# Minibinder design review: NimR

The target is the HTH-type transcriptional regulator NimR from Thermodesulfobacteriota.

Target sequence: MDVILDMIQALDTAPLQLPVPQDERLLKITAHIIQNPACQRRLDEWGHIIGATSRTLTRLFHKETGMSFSQWRQQARLLEALRQLACGESVTSVAMNLGYDSVSAFVAMFRKNLGSTPGQYFNSPPYK

Starting binder: DTHEQAREIGRRLRKRYPEYEVIAAAKRGNEILILLRDKKNPLKQSAHVIKPENIEKVLKALQ

The two are predicted to dock like this:
């Protein structure tokens, strides 16, 4: 394990990480979510697509990632939100890109999980 | 300043750990946000916040 990355993680009180499953069906689901972060497909719908029961997928998700499918997807969306905001995307654009019906719904989710609004998170100056 | 420190951390991370993509190294108030993704597995992503009291420690460790 890399000592410097361990040090950065140890200095961070609440790192946001995306746990990676090993089961091939979960990999298919999680890869789709990463490529399509606005995806609203429920786990039972995923079950029909990949040939597994929602009960099996629920158990595997918890076992292999430590979180529910909904929690995992929200974490993936948070990481993507952070990426887009850091690249200068507007809060409105980010909300739309992540599939939120409204900017206020996105802001509420972001604030609940990260403790500040998306507009305040980076404190980026508007001009030089 | 914190913005310049963030850019330097990003530069040193990219040099030291070529297996990771540094998606962002950005100022967050007086803190620095680092977004990382494994180049071989894009599912391996993380976000880290470096508090101001630790910025110089991280820079020194990345020399």
């Amino acid at each position: 394990m890399d000592v410097i990355l361990d040090m950065i993680q140890a200095l961070d009180t609440a790192p946001l990480q995306l746990p990676v499953p090993q089961d091939e069906r979960l990999l298919k689901i999680t890869a789709h979510i990463i490529q399509n972060p606005a995806c609203q497909r429920r786990l039972d719908e995923w079950g029909h697509i990949i040939g597994a029961t929602s009960r099996t997928l629920t158990r595997l998700f918890h076992k292999e990632t430590g979180m529910s499918f909904s929690q995992w997807r929200q974490q993936a969306r948070l990481l993507e939100a952070l990426r887009q905001l850091a690249c200068g995307e507007s809060v409105t654009s980010v909300a739309m890109n992540l599939g939120y019906d409204s900017v206020s719904a996105f802001v509420a989710m972001f604030r609940k999980n990260l403790g500040s609004t998306p507009g305040q998170y980076f404190n980026s100056p508007p001009y030089k | 300043d914190t913005h310049e420190q963030a850019r330097e951390i990003g530069r040193r991370l990219r040099k030291r750990y070529p297996e990771y993509e540094v998606i962002a190294a950005a100022k967050r108030g007086n803190e620095i946000l680092i977004l990382l993704r494994d180049k071989k597995n894009p599912l391996k992503q993380s976000a880290h916040v470096i508090k101001p009291e630790n910025i110089e420690k991280v820079l020194k460790a990345l020399q």

All structures and outcomes here are model predictions, and none is an experimental measurement.

## 1. Binder positions 16, 28 and 54

The mutant combining p.Arg16Lys, p.Arg28Phe and p.Asn54Leu ranks worse than the starting design, which remains the baseline. In the binder's loop, Phe28 lies against target Leu82, Tyr121 and Phe122 but cannot make arginine's hydrogen bond to the Tyr121 backbone. On the helices, Lys16 loses a faint contact with target Ile4, while Leu54 still meets target Leu11. No single replacement can be blamed.

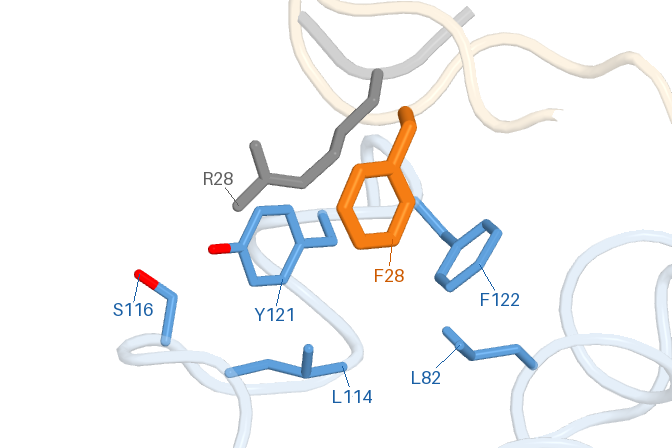
Binder p.Arg28Phe near target Leu82, Tyr121 and Phe122, with the old side chain gray, the new one orange and target residues blue. Throughout, dashed lines are the polar contacts of just the one model drawn; a bond that most other predictions lack is treated as absent in the text.

## 2. Binder position 28

With p.Arg28Lys, the binder is predicted to bind more tightly, and this mutant becomes the baseline. Lysine keeps the packing against target Tyr121 without arginine's hydrogen bond, and binder Gly29 gains a backbone hydrogen bond with target Phe122. The slimmer side chain may let the two backbones settle together.

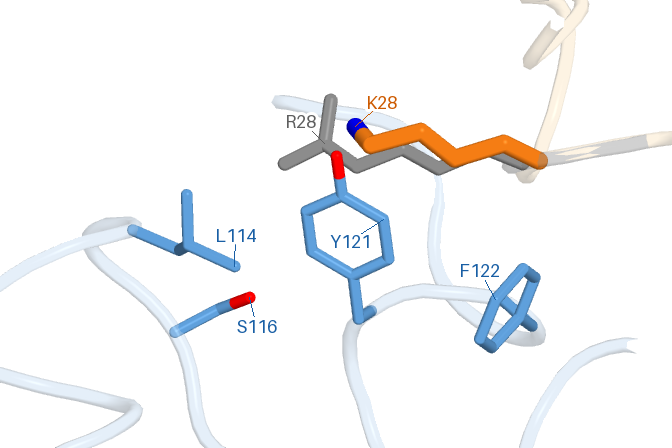
Binder p.Arg28Lys beside target Tyr121 and Phe122.

## 3. Binder position 48

The replacement p.His48Asn, in the third strand, leaves the ranking about level and is not kept. Both side chains rest against target Ile8, so the histidine ring appears dispensable here.

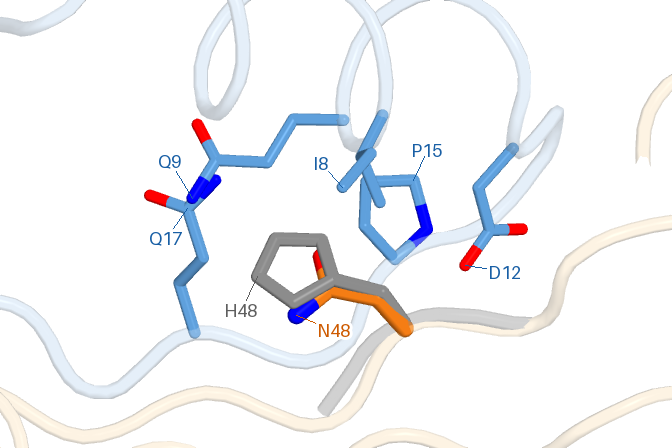
Binder p.His48Asn with target Ile8, Gln9 and Asp12.

## 4. Binder positions 31, 35 and 44

Together, p.Glu31Met, p.Leu35Gln and p.Lys44Arg make the binder far less likely to bind, by the model. The mutant has no reliable placement on the target and is dropped. In the baseline, second-strand Leu35 lies against target Leu82 and Arg83, loop residue Lys44 meets target Val20, and Glu31 has no stable partner. Polar glutamine may suit that greasy Leu82 contact poorly, although the other replacements could also be responsible.

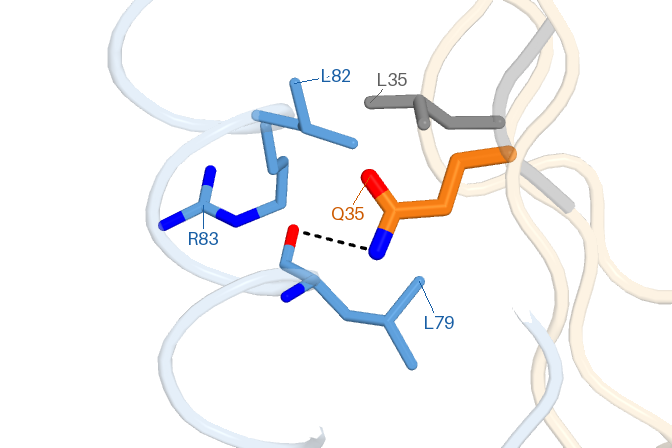
Binder p.Leu35Gln with target Leu79, Leu82 and Arg83.

## 5. Binder positions 31, 41 and 46

The predicted effect of p.Glu31Ile, p.Asn41Leu and p.Ser46Gly is strongly negative, so the baseline stands. Binder position 31 still has no steady contact, and position 41 loses its slight touch on target Val20. Gly46 gives up serine's packing against target Gln17. The binder shifts, losing contacts with target Tyr121 and Phe122. Flexible glycine may loosen the third strand, but this mutant also shares the loss of binder Glu31 with the previous one.

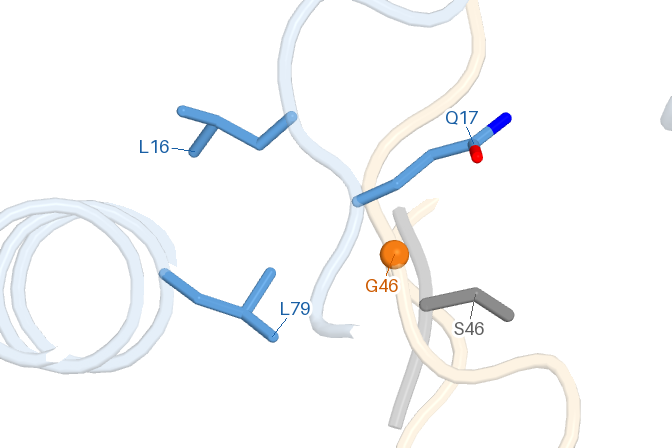
Binder p.Ser46Gly near target Leu16, Gln17 and Leu79.

## 6. Binder position 13

Shortening a first-helix side chain with p.Leu13Ala has essentially no predicted effect, and leucine stays. It has no steady target contact in this baseline, and alanine only grazes target Ile4.

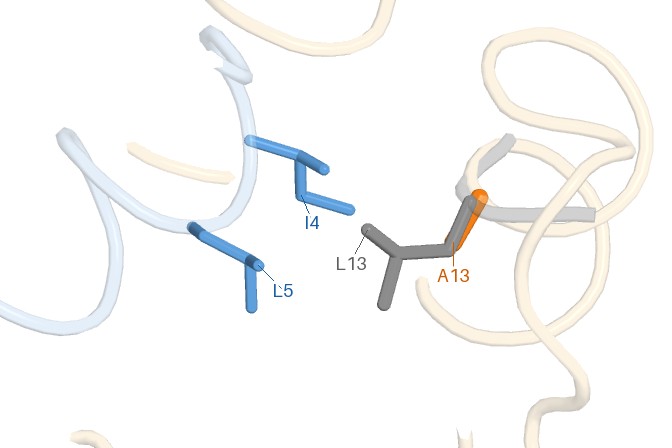
Binder p.Leu13Ala near target Ile4 and Leu5.

## 7. Binder position 27

The p.Lys27Gln mutant ranks alongside the baseline and is set aside. Either residue, at the end of the first strand, merely brushes target Phe122, which suggests that the charge contributes little.

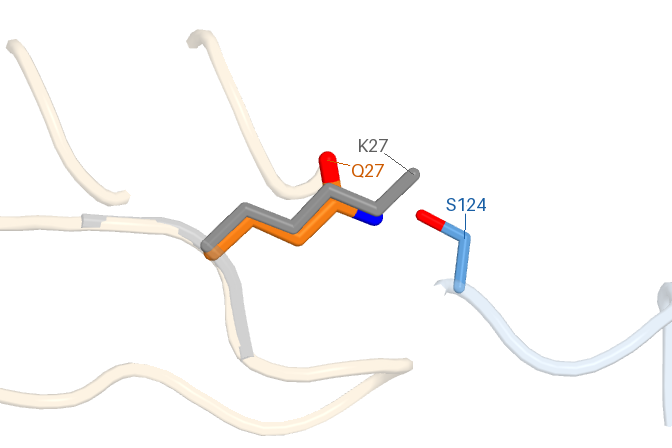
Binder p.Lys27Gln near target Ser124.

## 8. Binder positions 16, 23 and 47

Carrying p.Arg16Tyr, p.Ile23Thr and p.Ala47Pro, this mutant is expected to be a stronger binder and becomes the baseline. Tyr16 presents an aromatic ring to hydrophobic target Ile4, where arginine packed before. First-strand Thr23 only skims target Arg83, which isoleucine lay against. Pro47 packs against target Leu16 and Leu79 but, lacking an amide hydrogen, loses the backbone bond to Leu16.

The binder also shifts. Its Ala25 gains contact with target Ala86 and Phe122, while its Gly29 and Gln45 lose backbone bonds to target Phe122 and Leu18, respectively. This comparison cannot assign the gain to one replacement.

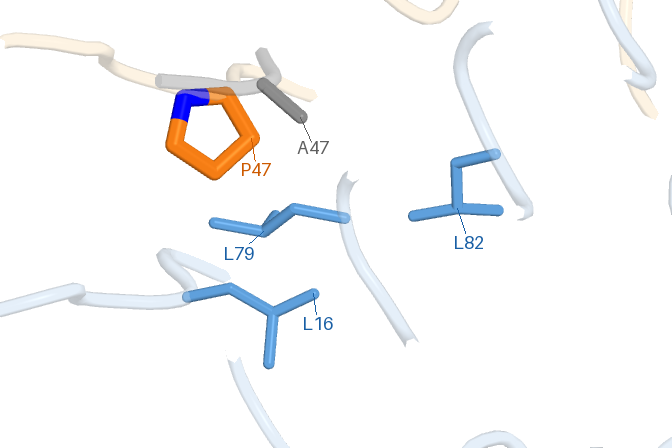
Binder p.Ala47Pro with target Leu16, Leu79 and Leu82.

## 9. Binder position 25

For p.Ala25Leu, the predicted effect is negative, and alanine is retained. Both residues reach from the first strand to target Ala86 and Phe122. Branched leucine may fit awkwardly there, but the contacts themselves do not explain the decline.

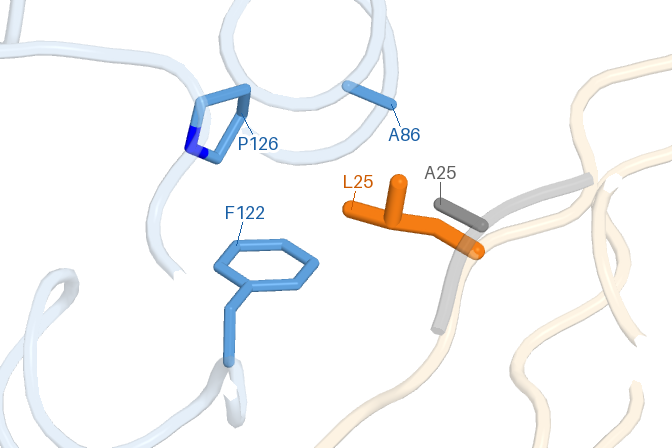
Binder p.Ala25Leu with target Ala86, Phe122 and Pro126.

## 10. Binder position 28

Returning to arginine with p.Lys28Arg gives a mutant predicted to bind much more weakly, so lysine stays. The loop's backbone hydrogen bond with target Tyr121 gives way to packing alone. The binder moves, and its Ala25 loses contact with target Ala86 and Phe122. Lysine has now outranked arginine in two backgrounds, possibly because the broad guanidinium group hinders backbone pairing.

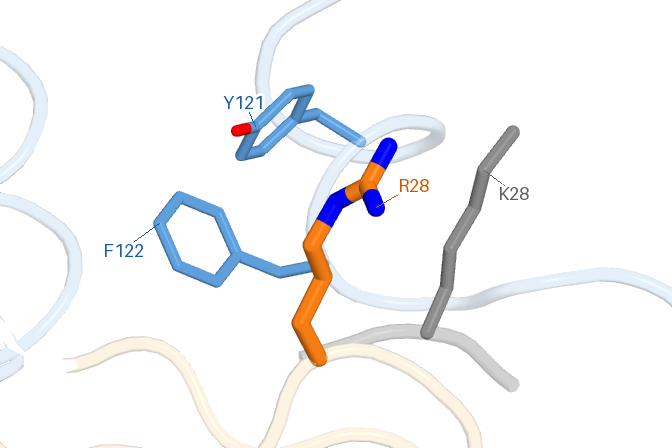
Binder p.Lys28Arg near target Tyr121 and Phe122, with the old binder laid onto the new pose.

## 11. Binder positions 27, 36 and 44

A mutant with p.Lys27Tyr, p.Leu36Ala and p.Lys44Ala is expected to be a weaker binder and is not adopted. Tyr27 adds target Phe122 to the existing Tyr121 contact, while binder Ala25 loses Phe122. The new alanines give up marginal contacts, position 36 with target Leu5 and position 44 with target Val20. Trimming Leu36 could also weaken the binder's own core, though its effect is not isolated.

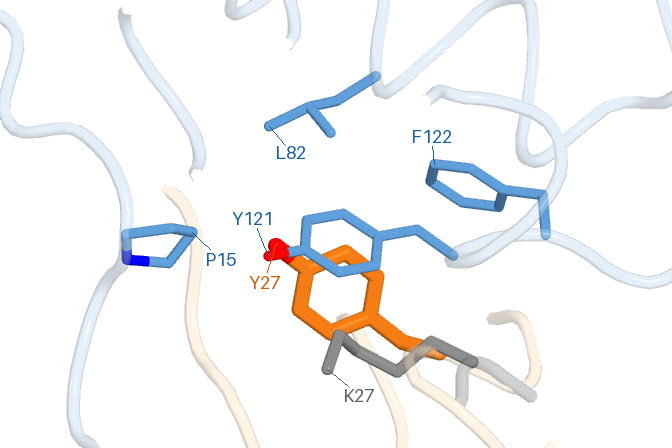
Binder p.Lys27Tyr with target Tyr121 and Phe122.

## 12. Binder positions 27, 43 and 62

Combining p.Lys27Ile, p.Leu43Met and p.Leu62Phe leaves predicted binding about unchanged, and the baseline holds. Ile27 reaches target Phe122 as well as Tyr121. Loop residue Met43 occupies the same largely hydrophobic pocket as leucine, formed by target Val20, Thr30, Ala31, Ile34 and Trp72. Second-helix Phe62 preserves the contact with target Ile4. These last two sites appear to accept more than one nonpolar shape.

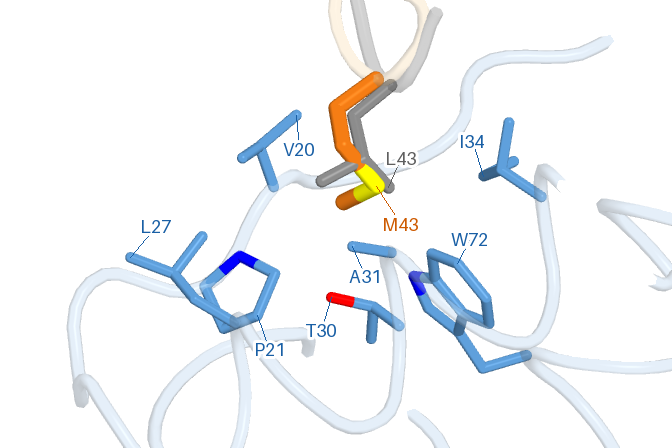
Binder p.Leu43Met among target Val20, Thr30, Ala31, Ile34 and Trp72.

## 13. Binder positions 27, 33 and 49

With p.Lys27Ile, p.Leu33Thr and p.Val49Lys, the design ranks far worse and is discarded. The model finds no convincing bound arrangement. Ile27 was tolerated in the previous mutant, so suspicion falls on the other two strand replacements. Short, polar threonine could leave target Leu82 and Phe122 poorly covered where Leu33 sat. Lysine might disturb the backbone bonds that Val49 makes to target Asp12 and Thr13.

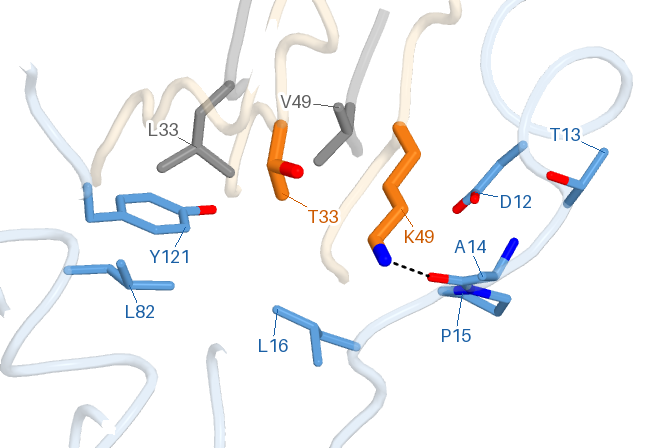
Binder p.Val49Lys and p.Leu33Thr with target Asp12, Thr13, Leu82 and Tyr121.

## 14. Binder position 25

The predicted effect of p.Ala25Arg is neutral, and it is not carried forward. Arginine retains the packing against target Ala86 and Phe122 and adds hydrogen bonds to the backbone of target Leu85, Ala86, Ser124 and Pro125. These may only offset the cost of ordering a long side chain. Since arginine is tolerated, size alone cannot explain leucine's result.

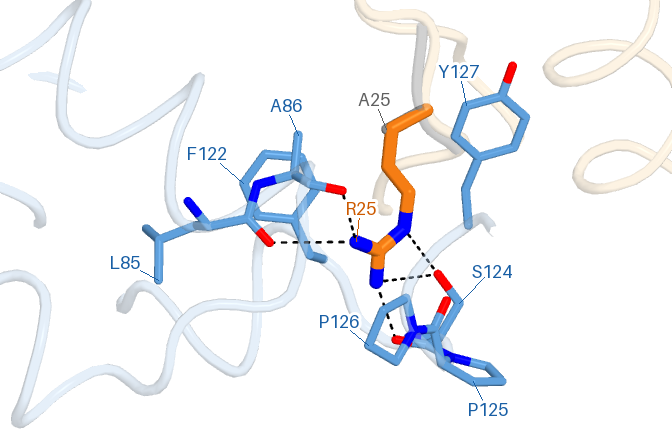
Binder p.Ala25Arg with target Leu85, Ala86, Phe122, Ser124 and Pro125.

## 15. Binder position 47

The reversion p.Pro47Ala makes the binder more likely to bind, by the model, and sets a new baseline. Alanine gives up proline's packing but restores the backbone hydrogen bond with target Leu16, plausibly the more valuable interaction for a strand. Binder Lys28 also gains packing against target Gln120 and Tyr121. The gain in mutant 8 therefore probably comes from binder Tyr16, Thr23 or both.

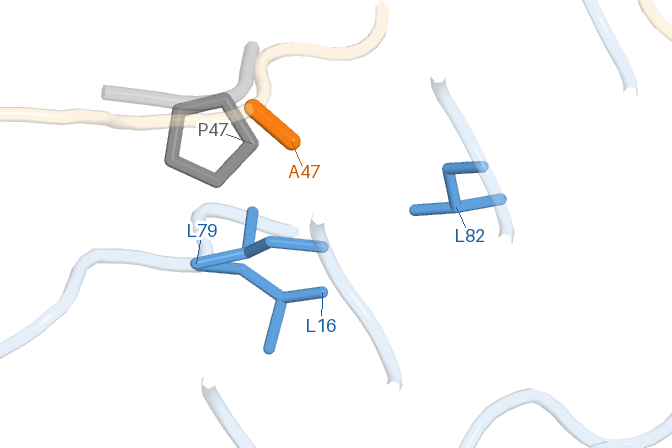
Binder p.Pro47Ala with target Leu16, Leu79 and Leu82.

## 16. Binder position 35

Introducing p.Leu35Met makes little difference to the ranking, and leucine remains. Methionine keeps the contacts with target Leu82 and Arg83 and extends to Leu79. Either nonpolar side chain seems adequate for this patch.

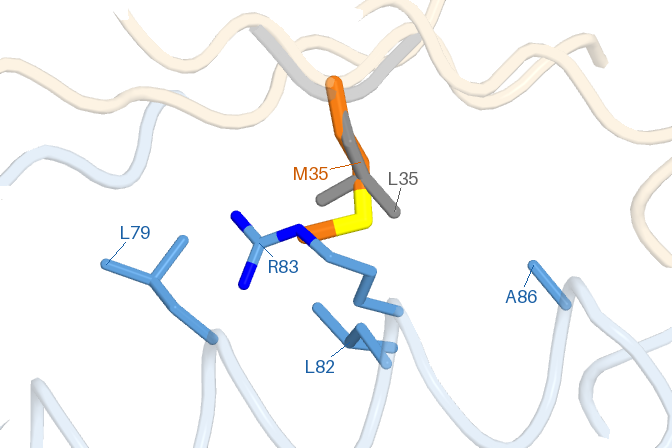
Binder p.Leu35Met with target Leu79, Leu82 and Arg83.

## 17. Binder positions 25, 28 and 33

The combination of p.Ala25Lys, p.Lys28Ala and p.Leu33Tyr is predicted to bind more weakly and is not kept. Lys25 adds a hydrogen bond to the backbone of target Ala86, and Tyr33 still covers target Leu82 and Phe122. Ala28 retains the backbone bond with target Tyr121 but loses the packing along Gln120 to Phe122 and the bond to Asn123. That loss is a plausible cause, though not a separately tested one.

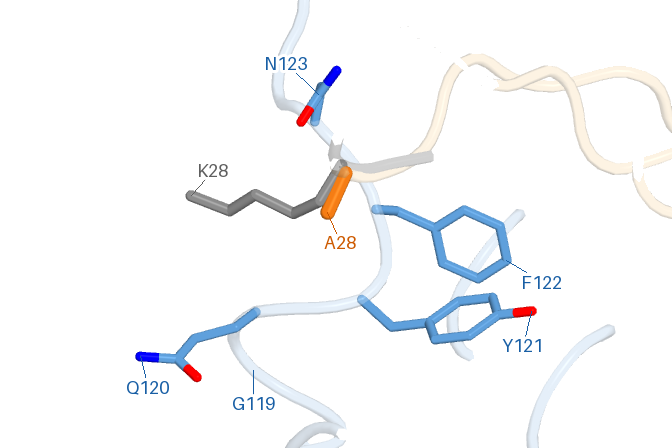
Binder p.Lys28Ala along target Gln120, Tyr121, Phe122 and Asn123.

## Final design and target preferences

Final sequence: DTHEQAREIGRRLRKYYPEYEVTAAAKKGNEILILLRDKKNPLKQSAHVIKPENIEKVLKALQ

Mutant 15 is the best overall. It carries p.Arg16Tyr, p.Ile23Thr and p.Arg28Lys, ranks far better than the start, and has a confidently predicted interface.

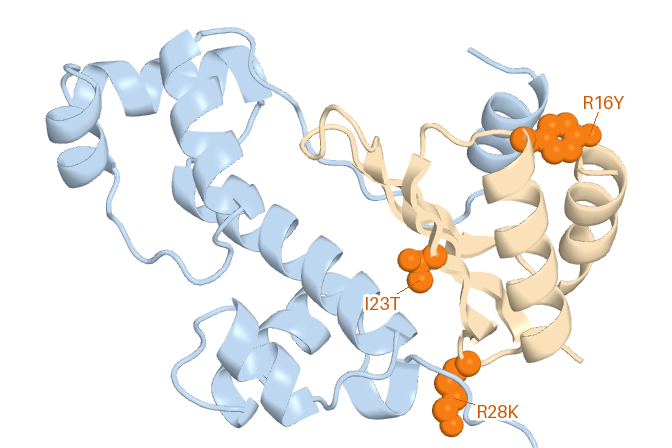
The final complex, with the target pale blue, the binder pale orange and side chains that differ from the start as orange spheres.

The predictions favor backbone pairing along two stretches of the target. Binder Gln45, Ala47 and Val49 bond to the target loop from Asp12 to Leu18, and alanine outranks proline at position 47. Binder residues 26 to 28 bond to target Tyr121 and Asn123, with lysine clearly preferred to arginine at position 28.

Nonpolar side chains cover much of the rest. Binder Leu33 and Leu35 share target Leu82, and binder Leu43 occupies the pocket by target Val20 and Trp72. Methionine appears acceptable at 35 and 43. Binder Tyr16, Tyr17, Tyr20 and the second helix cover the face formed by target Ile4, Leu5, Met7 and Leu11. Alanine suffices at binder position 25, where arginine adds nothing and leucine ranks worse.

The predictions also argue for caution with polar replacements at binder positions 33 and 35, glycine at 46, lysine at 49 and removal of Glu31, although each appears only in combined mutants. They favor preserving the backbone pairing and hydrophobic coverage over simply adding contacts.